# Editing a nanobody against RecF

The target, DNA replication and repair protein RecF from Pseudoalteromonas atlantica: MKLDSVQIRNLRNLQHVTFKPSHGVNFILGINGSGKSSILEAIHYLGFGRSFRTSKHKNVIQNEQESFTVFCECLEDSTTQRLGLSRSINDTVSVSINGIKGNKVSDLVSLLPVQIFTPQSSDILLGAPKLRRKYIDWCLFHVEHSFLTCSNAYSRLLKHNNALCRKQQVGYANPQRVYWTDLLAQYGSELTEFRNAMMTRLIPLITSNLAQFLPEFCVEISYYRGWEKGLELNEALTKSADRDYKNGYISVGPHKADVRFKISGKPAQEVLSRGQLRMLVAALQLATTQCLMSYTQKTCIFLLDDVGAELDAAKREVFIDRLLESNTQLFVTAIEEHQLEFIDKYQNKKMFHVEHGQVREES

The starting nanobody: EVQLVESGGGLVQPGRSLTLSCAASGFTFSEYDYSWYRQAPGKQRELVALIYGGSTLYADSVKGRFTISRDNAKNSIYLQMNSLRPEDTALYYCAAETTWYTSGTEDTDYWGQGTQVTVSS

Computed backbone of the complex, before any changes:
């Protein structure tokens, strides 16, 4: 779905903002503190149910207000959809889909695939493996209908199996422990099959994108499933059982999975500069956008925060061009208009100016 | 304030049925997955049933006898317990856990106070 209109109420310095974005690319200009990132935060909230700037929902609510609201109208196959999210100080979340309340956040976010590129996006590469697992899992969530159910079941079983390890029960061979460990292996194997299939599709796309973004490097991409090759997961869990009960947690399985990026046998994050790491992240996010379009025909909404600081001018233009080719609706923030001099070539575009929490369309 | 309140426990004879209820308030009910746990005297707490998305999962000892369900309109979770056995005697707890796509609240488990089920002749 592409956004036809957006309404934002009581979100940071945005008291009441309404604007009608282009289905192509939307450029949002303003100085730091004007509210331009808060506009991206509102759209991000519709696609994730949370902020990319803070884990504390109270920090998103405008001072002296009880809640914030983000509402949009979307076009899907000539049919208008009306989507809304509100979150209060007391952490009450309300989701409305076409006037019907009581929906789950997961129902809303499944309708609006959103990705964001920020100064912190290099954390996918520099951070813990969990961030790289979330990268794969975002694509699976939108492409694979039964992924969320499987992932949640695995997470719950993992918590329970970890608790059994910590209770110091008699031996791994206890029938109750074997039952729960076998269920963990069943769901863990299914989760791994989802991720293997997804990585098989993503690696060629990432590699193709890297030929444009980092042509000077050959980046080797591999997926570590979280346990030793040549074993079924139940065999690996049995092999690690004594260690796991001594240490109080399950040490093998898809919760230990990772995506590894290497250049000449070394981790890419040890070879690449900060700017080159941002190019690798851009290649990754373009790949998930391309995968989403090829599988679901869904429009991805892509948020580029502070594009002038994160990408050089040539790479900015290439990245935007490739995103638009992938049926993407773009929202791009910048401080100064000259950082966007290439925009005249885009026919389906809008420019917005943000000052003191107010938005004005330049047309 | 977040609250989970269990009810429906009691003393029953073997082979009989009970329905446990868990009323949830103070949070957005639909954003959580729900489970029932039980703890018998002198034993560790064990997972009995889990409802997540449109799916359910049961402990082996209760499969075919117990059914977990949820009613989003009433913000309530139920455990239908049929063919009760003395081994089912325990304090039963309702728990709520966030999904990985919901709010910025990390790994926050909410627990009720429990309701006692006693199965004896």
């Amino acid at each position: 779905m592409k956004l036809d209109s957006v309404q934002i109420r009581n979100l940071r310095n945005l008291q009441h903002v309404t604007f009608k974005p282009s289905h192509g690319v939307n450029f949002i200009l303003g100085i730091n503190g004007s509210g331009k990132s808060s506009i991206l935060e509102a759209i991000h909230y519709l696609g994730f149910g949370r902020s990319f700037r803070t884990s504390k929902h109270k920090n998103v609510i405008q001072n002296e207000q009880e809640s914030f609201t983000v509402f949009c109208e979307c076009l899907e196959d000539s049919t208008t959809q009306r989507l809304g999210l509100s979150r209060s100080i007391n952490d009450t979340v309300s989701v409305s889909i076409n006037g019907i309340k009581g929906n789950k956040v997961s129902d809303l976010v499944s309708l609006l695939p959103v990705q964001i590129f920020t100064p912190q996006s290099s954390d996918i590469l520099l951070g813990a493996p969990k961030l790289r697992r979330k990268y794969i899992d975002w694509c699976l969530f939108h492409v694979e209908h039964s992924f969320l159910t499987c992932s949640n079941a695995y997470s719950r079983l993992l918590k329970h199996n970890n608790a059994l390890c910590r209770k110091q029960q008699v031996g791994y061979a206890n029938p109750q422990r074997v039952y729960w460990t076998d269920l963990l292996a069943q769901y863990g194997s299914e989760l791994t099959e989802f991720r293997n299939a997804m990585m098989t599709r993503l690696i060629p796309l990432i590699t193709s994108n890297l030929a444009q973004f980092l042509p000077e490097f050959c980046v080797e991409i591999s997926y570590y499933r979280g346990w030793e090759k040549g074993l079924e997961l139940n065999e690996a869990l049995t092999k690690s059982a004594d260690r796991d009960y001594k240490n109080g947690y399950i040490s093998v399985g898809p919760h230990k999975a990772d995506v590894r990026f290497k250049i000449s046998g070394k981790p890419a994050q040890e070879v690449l500069s900060r700017g080159q790491l941002r190019m690798l992240v851009a290649a990754l996010q373009l790949a998930t956008t391309q995968c989403l379009m090829s599988y679901t025909q869904k429009t991805c909404i892509f948020l580029l925060d502070d594009v002038g600081a994160e990408l050089d001018a040539a790479k900015r233009e290439v990245f935007i061009d490739r995103l638009l080719e992938s049926n993407t609706q773009l929202f791009v923030t910048a401080i100064e208009e000259h950082q966007l001099e290439f925009i005249d070539k885009y026919q389906n575009k809008k420019m917005f100016h943000v000052e003191h929490g107010q938005v004005r369309e330049e047309s | 304030e977040v609250q989970l309140v269990e009810s429906g426990g009691g003393l029953v004879q073997p082979g009989r049925s009970l329905t446990l209820s868990c009323a949830a308030s103070g949070f957005t009910f639909s954003e959580y997955d729900y489970s029932w746990y039980r703890q018998a005297p002198g034993k560790q707490r064990e997972l009995v049933a889990l409802i997540y998305g449109g799916s359910t999962l049961y402990a082996d000892s209760v499969k075919g006898r117990f059914t977990i369900s949820r009613d989003n309109a009433k913000n309530s979770i139920y455990l239908q317990m049929n063919s009760l056995r003395p081994e089912d005697t325990a304090l039963y707890y309702c728990a709520a856990e966030t999904t990985w796509y919901t709010s910025g609240t990390e790994d926050t488990d909410y627990w009720g106070q429990g309701t006692q089920v006693t199965v004896s002749s």

The site on RecF is mostly helical. It includes nonpolar residues (Phe48, Val109, Phe141), a polar, basic stretch (Asn152, Ser155, Arg156, Lys159), and an aromatic group (Tyr179, Trp180, Tyr187). All structures and binding outcomes here come from prediction, not measurement. Numbering is sequential along each chain, not by an antibody scheme. Each variant edits the parent sequence, meaning the best nanobody so far, and is compared with it.

1. The starting nanobody has no reliable placement on RecF, so its contacts are unknown. What happens with D33W in CDR1 and Y101W in CDR3? The variant ranks just as poorly, and the parent sequence stays. Two large aromatic side chains are not enough here to give a defined complex.

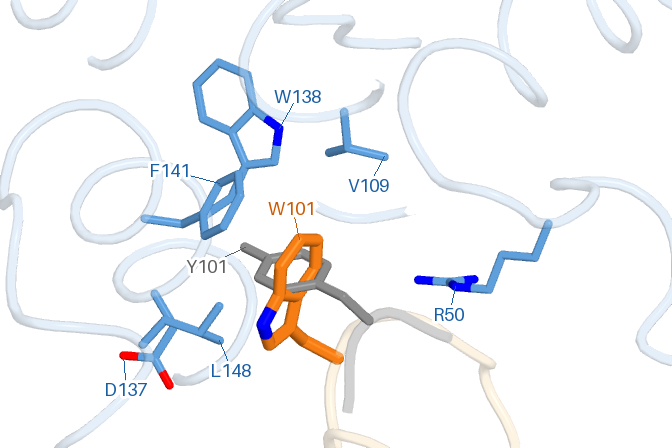
Y101W is shown near target Trp138 and Phe141, with the old side chain gray, the new one orange and target residues blue. Only one of the repeated predictions is pictured each time, with dashes for its possible hydrogen bonds; the text goes by what most predictions agree on, which may be fewer bonds.

2. How does Y101E fare, putting an acid in place of the same tyrosine? It ranks equally low and is dropped. The placement is still uncertain, so contacts offer no explanation.

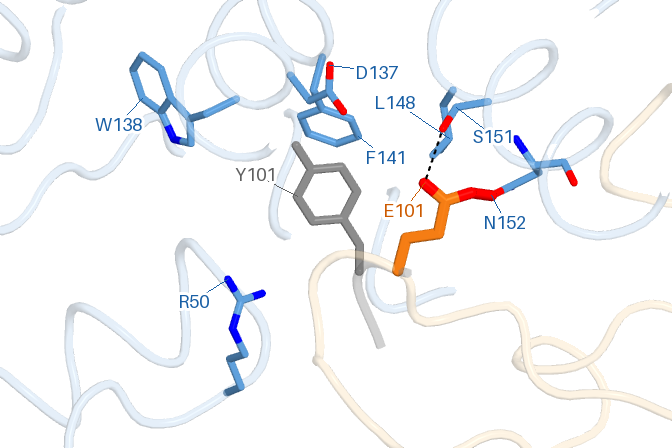
Y101E is shown with target Arg50, Phe141 and Leu148.

3. With no old contacts to go on, what follows from S55R in CDR2 plus Y101L and T102F in CDR3? This variant ranks higher and becomes the parent sequence. A more hydrophobic CDR3 tip may help, but the model still cannot place the nanobody reliably, and no single edit can be credited.

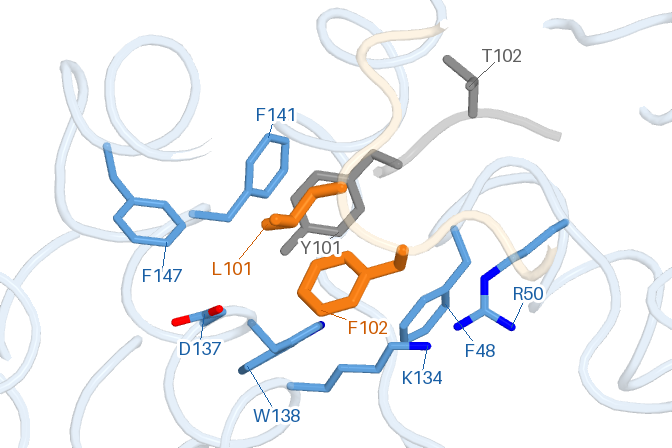
Y101L and T102F are shown with target Phe48, Lys134 and Trp138.

4. What comes of Y34M, S35G and the reversal R55S, all at positions without known partners? The ranking is about the same, and none is kept. The complex remains undefined, though the result hints that binder Arg55 is dispensable.

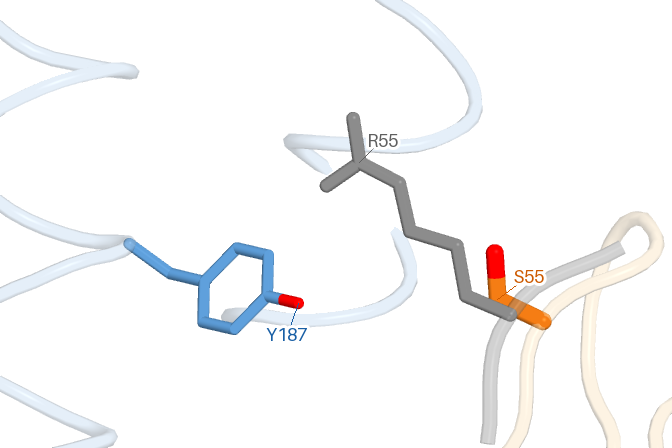
R55S is shown with target Tyr187.

5. Again starting without known contacts, what do R55S, T99I, W100D, L101W and D107S do together? The variant is more likely to bind, by the model, and all five edits carry forward. A defined complex now appears. Binder Trp101 rests against target Phe141 and Leu148, binder Ile99 meets target Ser155 and Arg156, and binder Ser107 hydrogen-bonds to target Lys159. Binder Ser55 grazes target Thr149, while binder Asp100 has no consistent partner. Trp101 plausibly anchors the loop on nonpolar surface, but context seems to matter, since it brings no gain alongside D33W in variant 1.

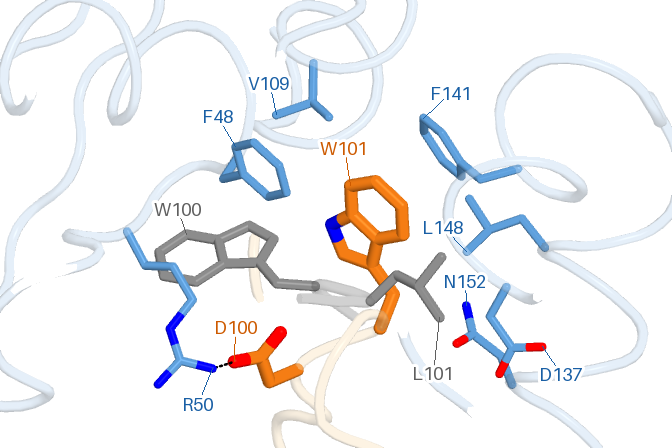
L101W and W100D are shown with target Arg50, Phe141 and Leu148.

6. Binder Ser30 skims target residues 102 to 104, binder Ser103 grazes target Arg50, and binder Thr105 and Glu106 lack regular partners. What is the effect of S30N, S103T, T105E and E106T? The variant scores far above the parent sequence and replaces it. Binder Thr103 now lies against target Lys134 and binder Thr106 against target Ser155, while the other two edited residues contribute little contact. The backbones of binder Asp60 and Ser61 gain hydrogen bonds to target Gln176, although losses include the salt bridge from binder Glu97 to target Lys159. The compact threonines may seat CDR3 better, but their effects are not isolated.

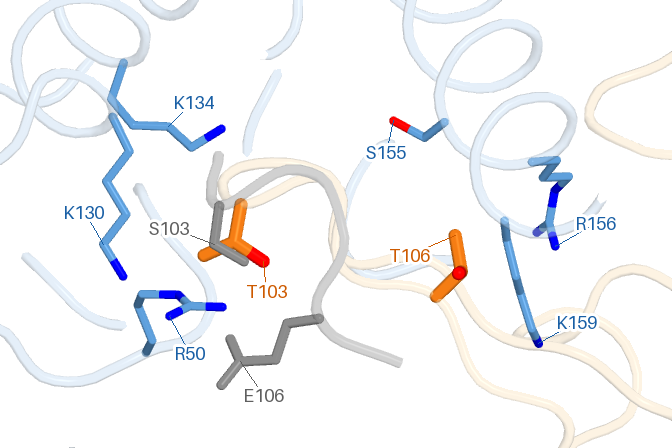
S103T and E106T are shown with target Lys134 and Ser155.

7. Binder Phe102 contacts target Phe48, Lys134 and Trp138, binder Thr106 meets target Ser155, and binder Asn30 brushes target Gly102 and Lys104. Where do N30Y, F102A and T106F leave the design? It scores about level, and the parent sequence stands. Binder Ala102 meets only target Arg50, but binder Phe106 spans target Ser155, Arg156 and Lys159, and binder Tyr30 lies on target Gly102 and Asn103. Added packing may offset the loss of the ring at binder position 102.

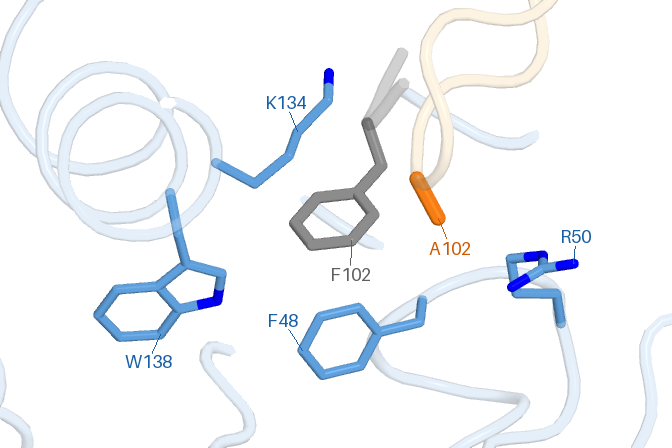
F102A is shown with target Phe48, Arg50, Lys134 and Trp138.

8. Binder Thr103 rests on target Lys134, and binder Ser107 just reaches target Lys159. What if T103S and S107T exchange them? The variant ranks slightly lower and is set aside. Binder Ser103 only brushes target Arg50 and Lys134, and the contact at binder position 107 stays faint. The small cost may come from losing the threonine methyl group beside target Lys134.

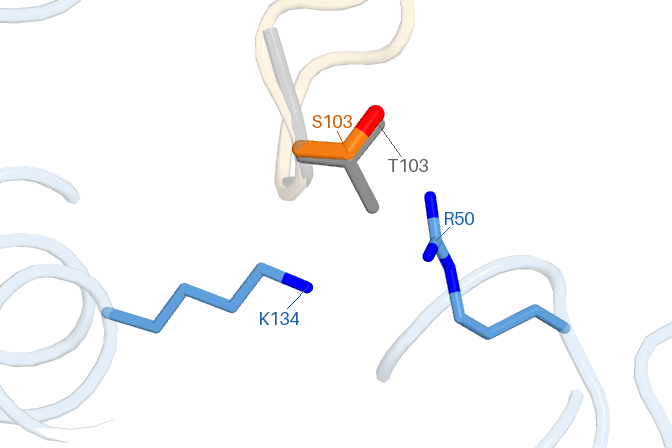
T103S is shown with target Arg50 and Lys134.

9. Binder Ala59 skims target Gln176, Tyr179 and Trp180, and binder Ile99 meets target Asn152 and Arg156. Binder Trp101 and Phe102 together cover target Phe48, Val109, Lys134, Trp138 and Phe141. How do A59H, I99W, W101Q and F102D fare? They are predicted to destabilize the complex greatly and are discarded. The nanobody loses its reliable placement altogether. Polar and charged groups probably suit the largely nonpolar patch poorly, though added bulk at binder positions 59 and 99 could also contribute.

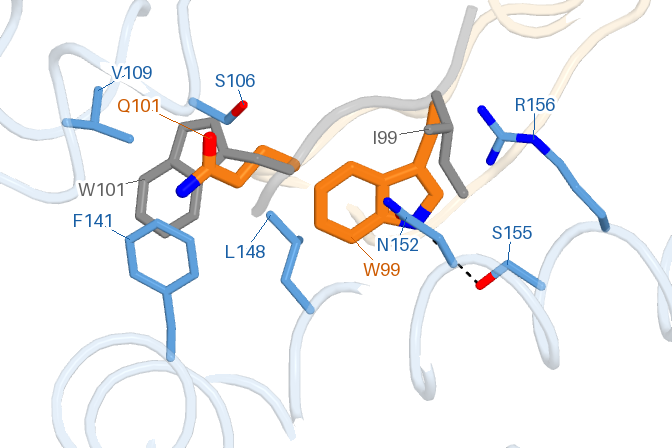
W101Q and I99W are shown with target Val109, Phe141, Asn152 and Arg156.

10. Binder Leu50 contacts target Arg156, and binder Thr106 contacts target Ser155. Binder Glu31 grazes target Val95, Asn103 and Lys104, while binder Gly54 has no lasting contact. What results from E31D, L50F, G54D and T106V? The set is computed to be favorable and gives the next parent sequence. Binder Val106 lies along target Ser155, Arg156 and Lys159, with a backbone hydrogen bond to the last. Target Arg156 loses its salt bridge to binder Asp33, but rests against binder Phe50 and gains a hydrogen bond from binder Tyr37. The new aspartates make little or no contact. Better packing against the long basic side chains is a plausible cause, though the edits are tested only together.

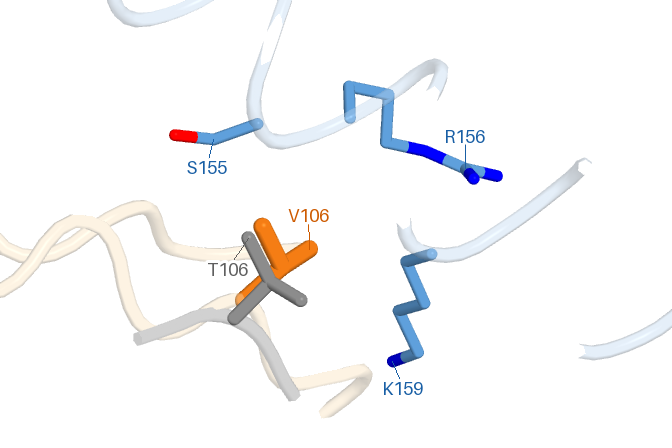
T106V is shown with target Ser155, Arg156 and Lys159.

11. Binder Asp31 skims target Val93 and residues 102 to 104, binder Ser35 just reaches target Arg156, and binder Glu105 has no regular partner. What do D31E, S35D and E105Q change? The ranking hardly moves, so the parent sequence is retained. Binder Glu31 and Gln105 remain peripheral. Binder Asp35 and Asp33 form salt bridges with target Arg156, which loses its contacts with binder Tyr37 and Val106. One way of holding the arginine seems to be traded for another.

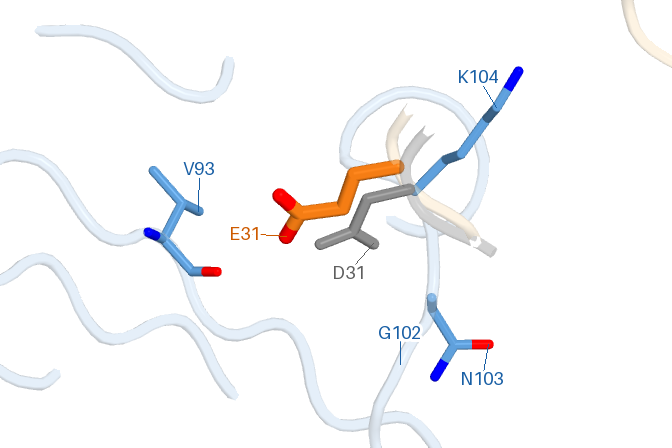
D31E is shown with target Val93, Asn103 and Lys104.

12. Binder Leu57 sits against target Leu157 and Tyr187, while binder Asp31 and Ser35 have the same faint contacts. How does a variant with D31E, S35G and L57M compare? It is computed to be roughly neutral and is not adopted. Binder Met57 meets target Ala153 and Leu157, binder Glu31 meets target Gly102, and binder Gly35 has no consistent partner. Methionine probably fills much the same hydrophobic role as leucine.

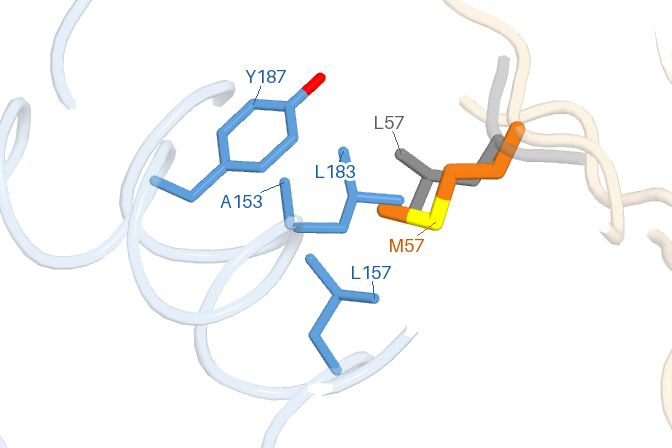
L57M is shown with target Ala153, Leu157 and Tyr187.

13. With binder Ser35 grazing target Arg156 and binder Thr103 on target Lys134, what do S35Q and T103W bring? The model finds this variant less likely to bind, and neither edit is kept. Binder Trp103 spreads over target Arg50, Lys130, Leu131 and Lys134, while binder Gln35 finds no lasting partner. Salt bridges appear elsewhere, but hydrogen bonds vanish between binder Tyr37 and target Arg156 and between binder Gly104 and target Ser155. Either larger side chain may shift its neighbors enough to outweigh the added contact.

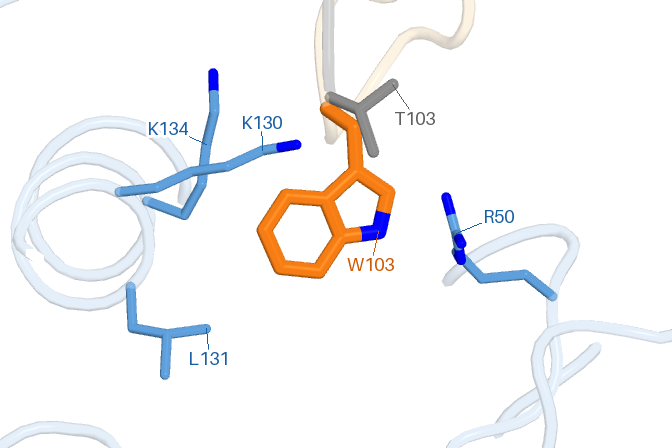
T103W is shown with target Arg50, Lys130, Leu131 and Lys134.

14. Binder Trp101 lies against target Phe48, Ser106, Val109 and Phe141 and hydrogen-bonds to the Phe48 backbone. The backbone of binder Tyr58 bonds to target Tyr179. What happens with Y58M and W101H? The variant scores far below the parent sequence, which stays. Binder Met58 preserves the backbone bond. Binder His101 touches target Ser106 and Leu148 and bonds to target Asn152, but loses the tryptophan's other partners. The smaller, more polar ring is the likelier cause, although Y58M is not ruled out.

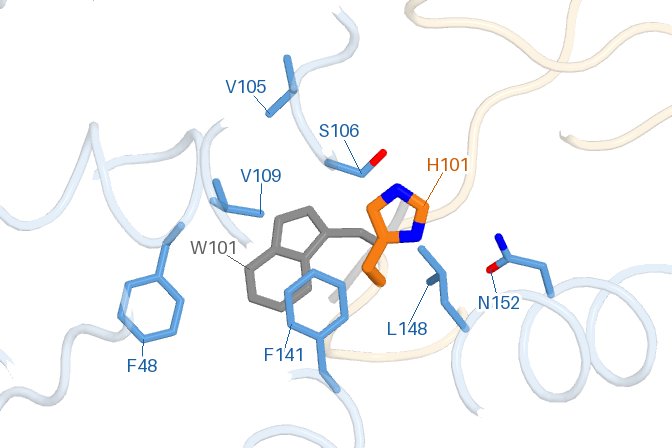
W101H is shown with target Phe48, Val109, Phe141 and Asn152.

The best design overall is variant 10, which ranks far higher than the start and has a confidently predicted interface: EVQLVESGGGLVQPGRSLTLSCAASGFTFNDYDYSWYRQAPGKQRELVAFIYGDSTLYADSVKGRFTISRDNAKNSIYLQMNSLRPEDTALYYCAAETIDWFTGEVSTDYWGQGTQVTVSS

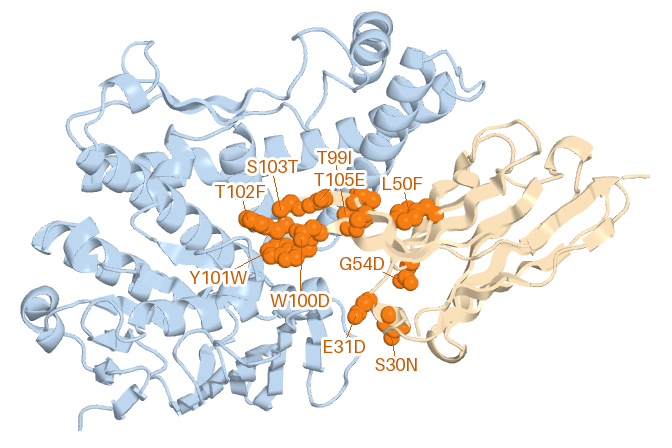
The final complex is shown with the target pale blue, the binder pale orange and side chains that differ from the start as orange spheres.

The predictions favor a large aromatic side chain at binder position 101, where tryptophan covers target Phe48, Val109 and Phe141 and also donates a hydrogen bond. Binder Phe102 extends this packing, though alanine is tolerated alongside other edits. Compact, branched side chains appear to suit nearby positions: binder Ile99 on target Asn152, binder Thr103 on target Lys134, and binder Val106 along target Ser155, Arg156 and Lys159.

In the modelled complex, target Arg156 is held by a mix of nonpolar packing (binder Leu47 and Phe50), a hydrogen bond (binder Tyr37) and a salt bridge (binder Glu97). A hydrophobic residue at binder position 57 covers target Leu157, and the binder framework hydrogen-bonds to target Gln176. The predictions disfavor variants with smaller polar residues at binder position 101 or with added bulk at both 35 and 103, and extra salt bridges alone do not assure stronger predicted binding.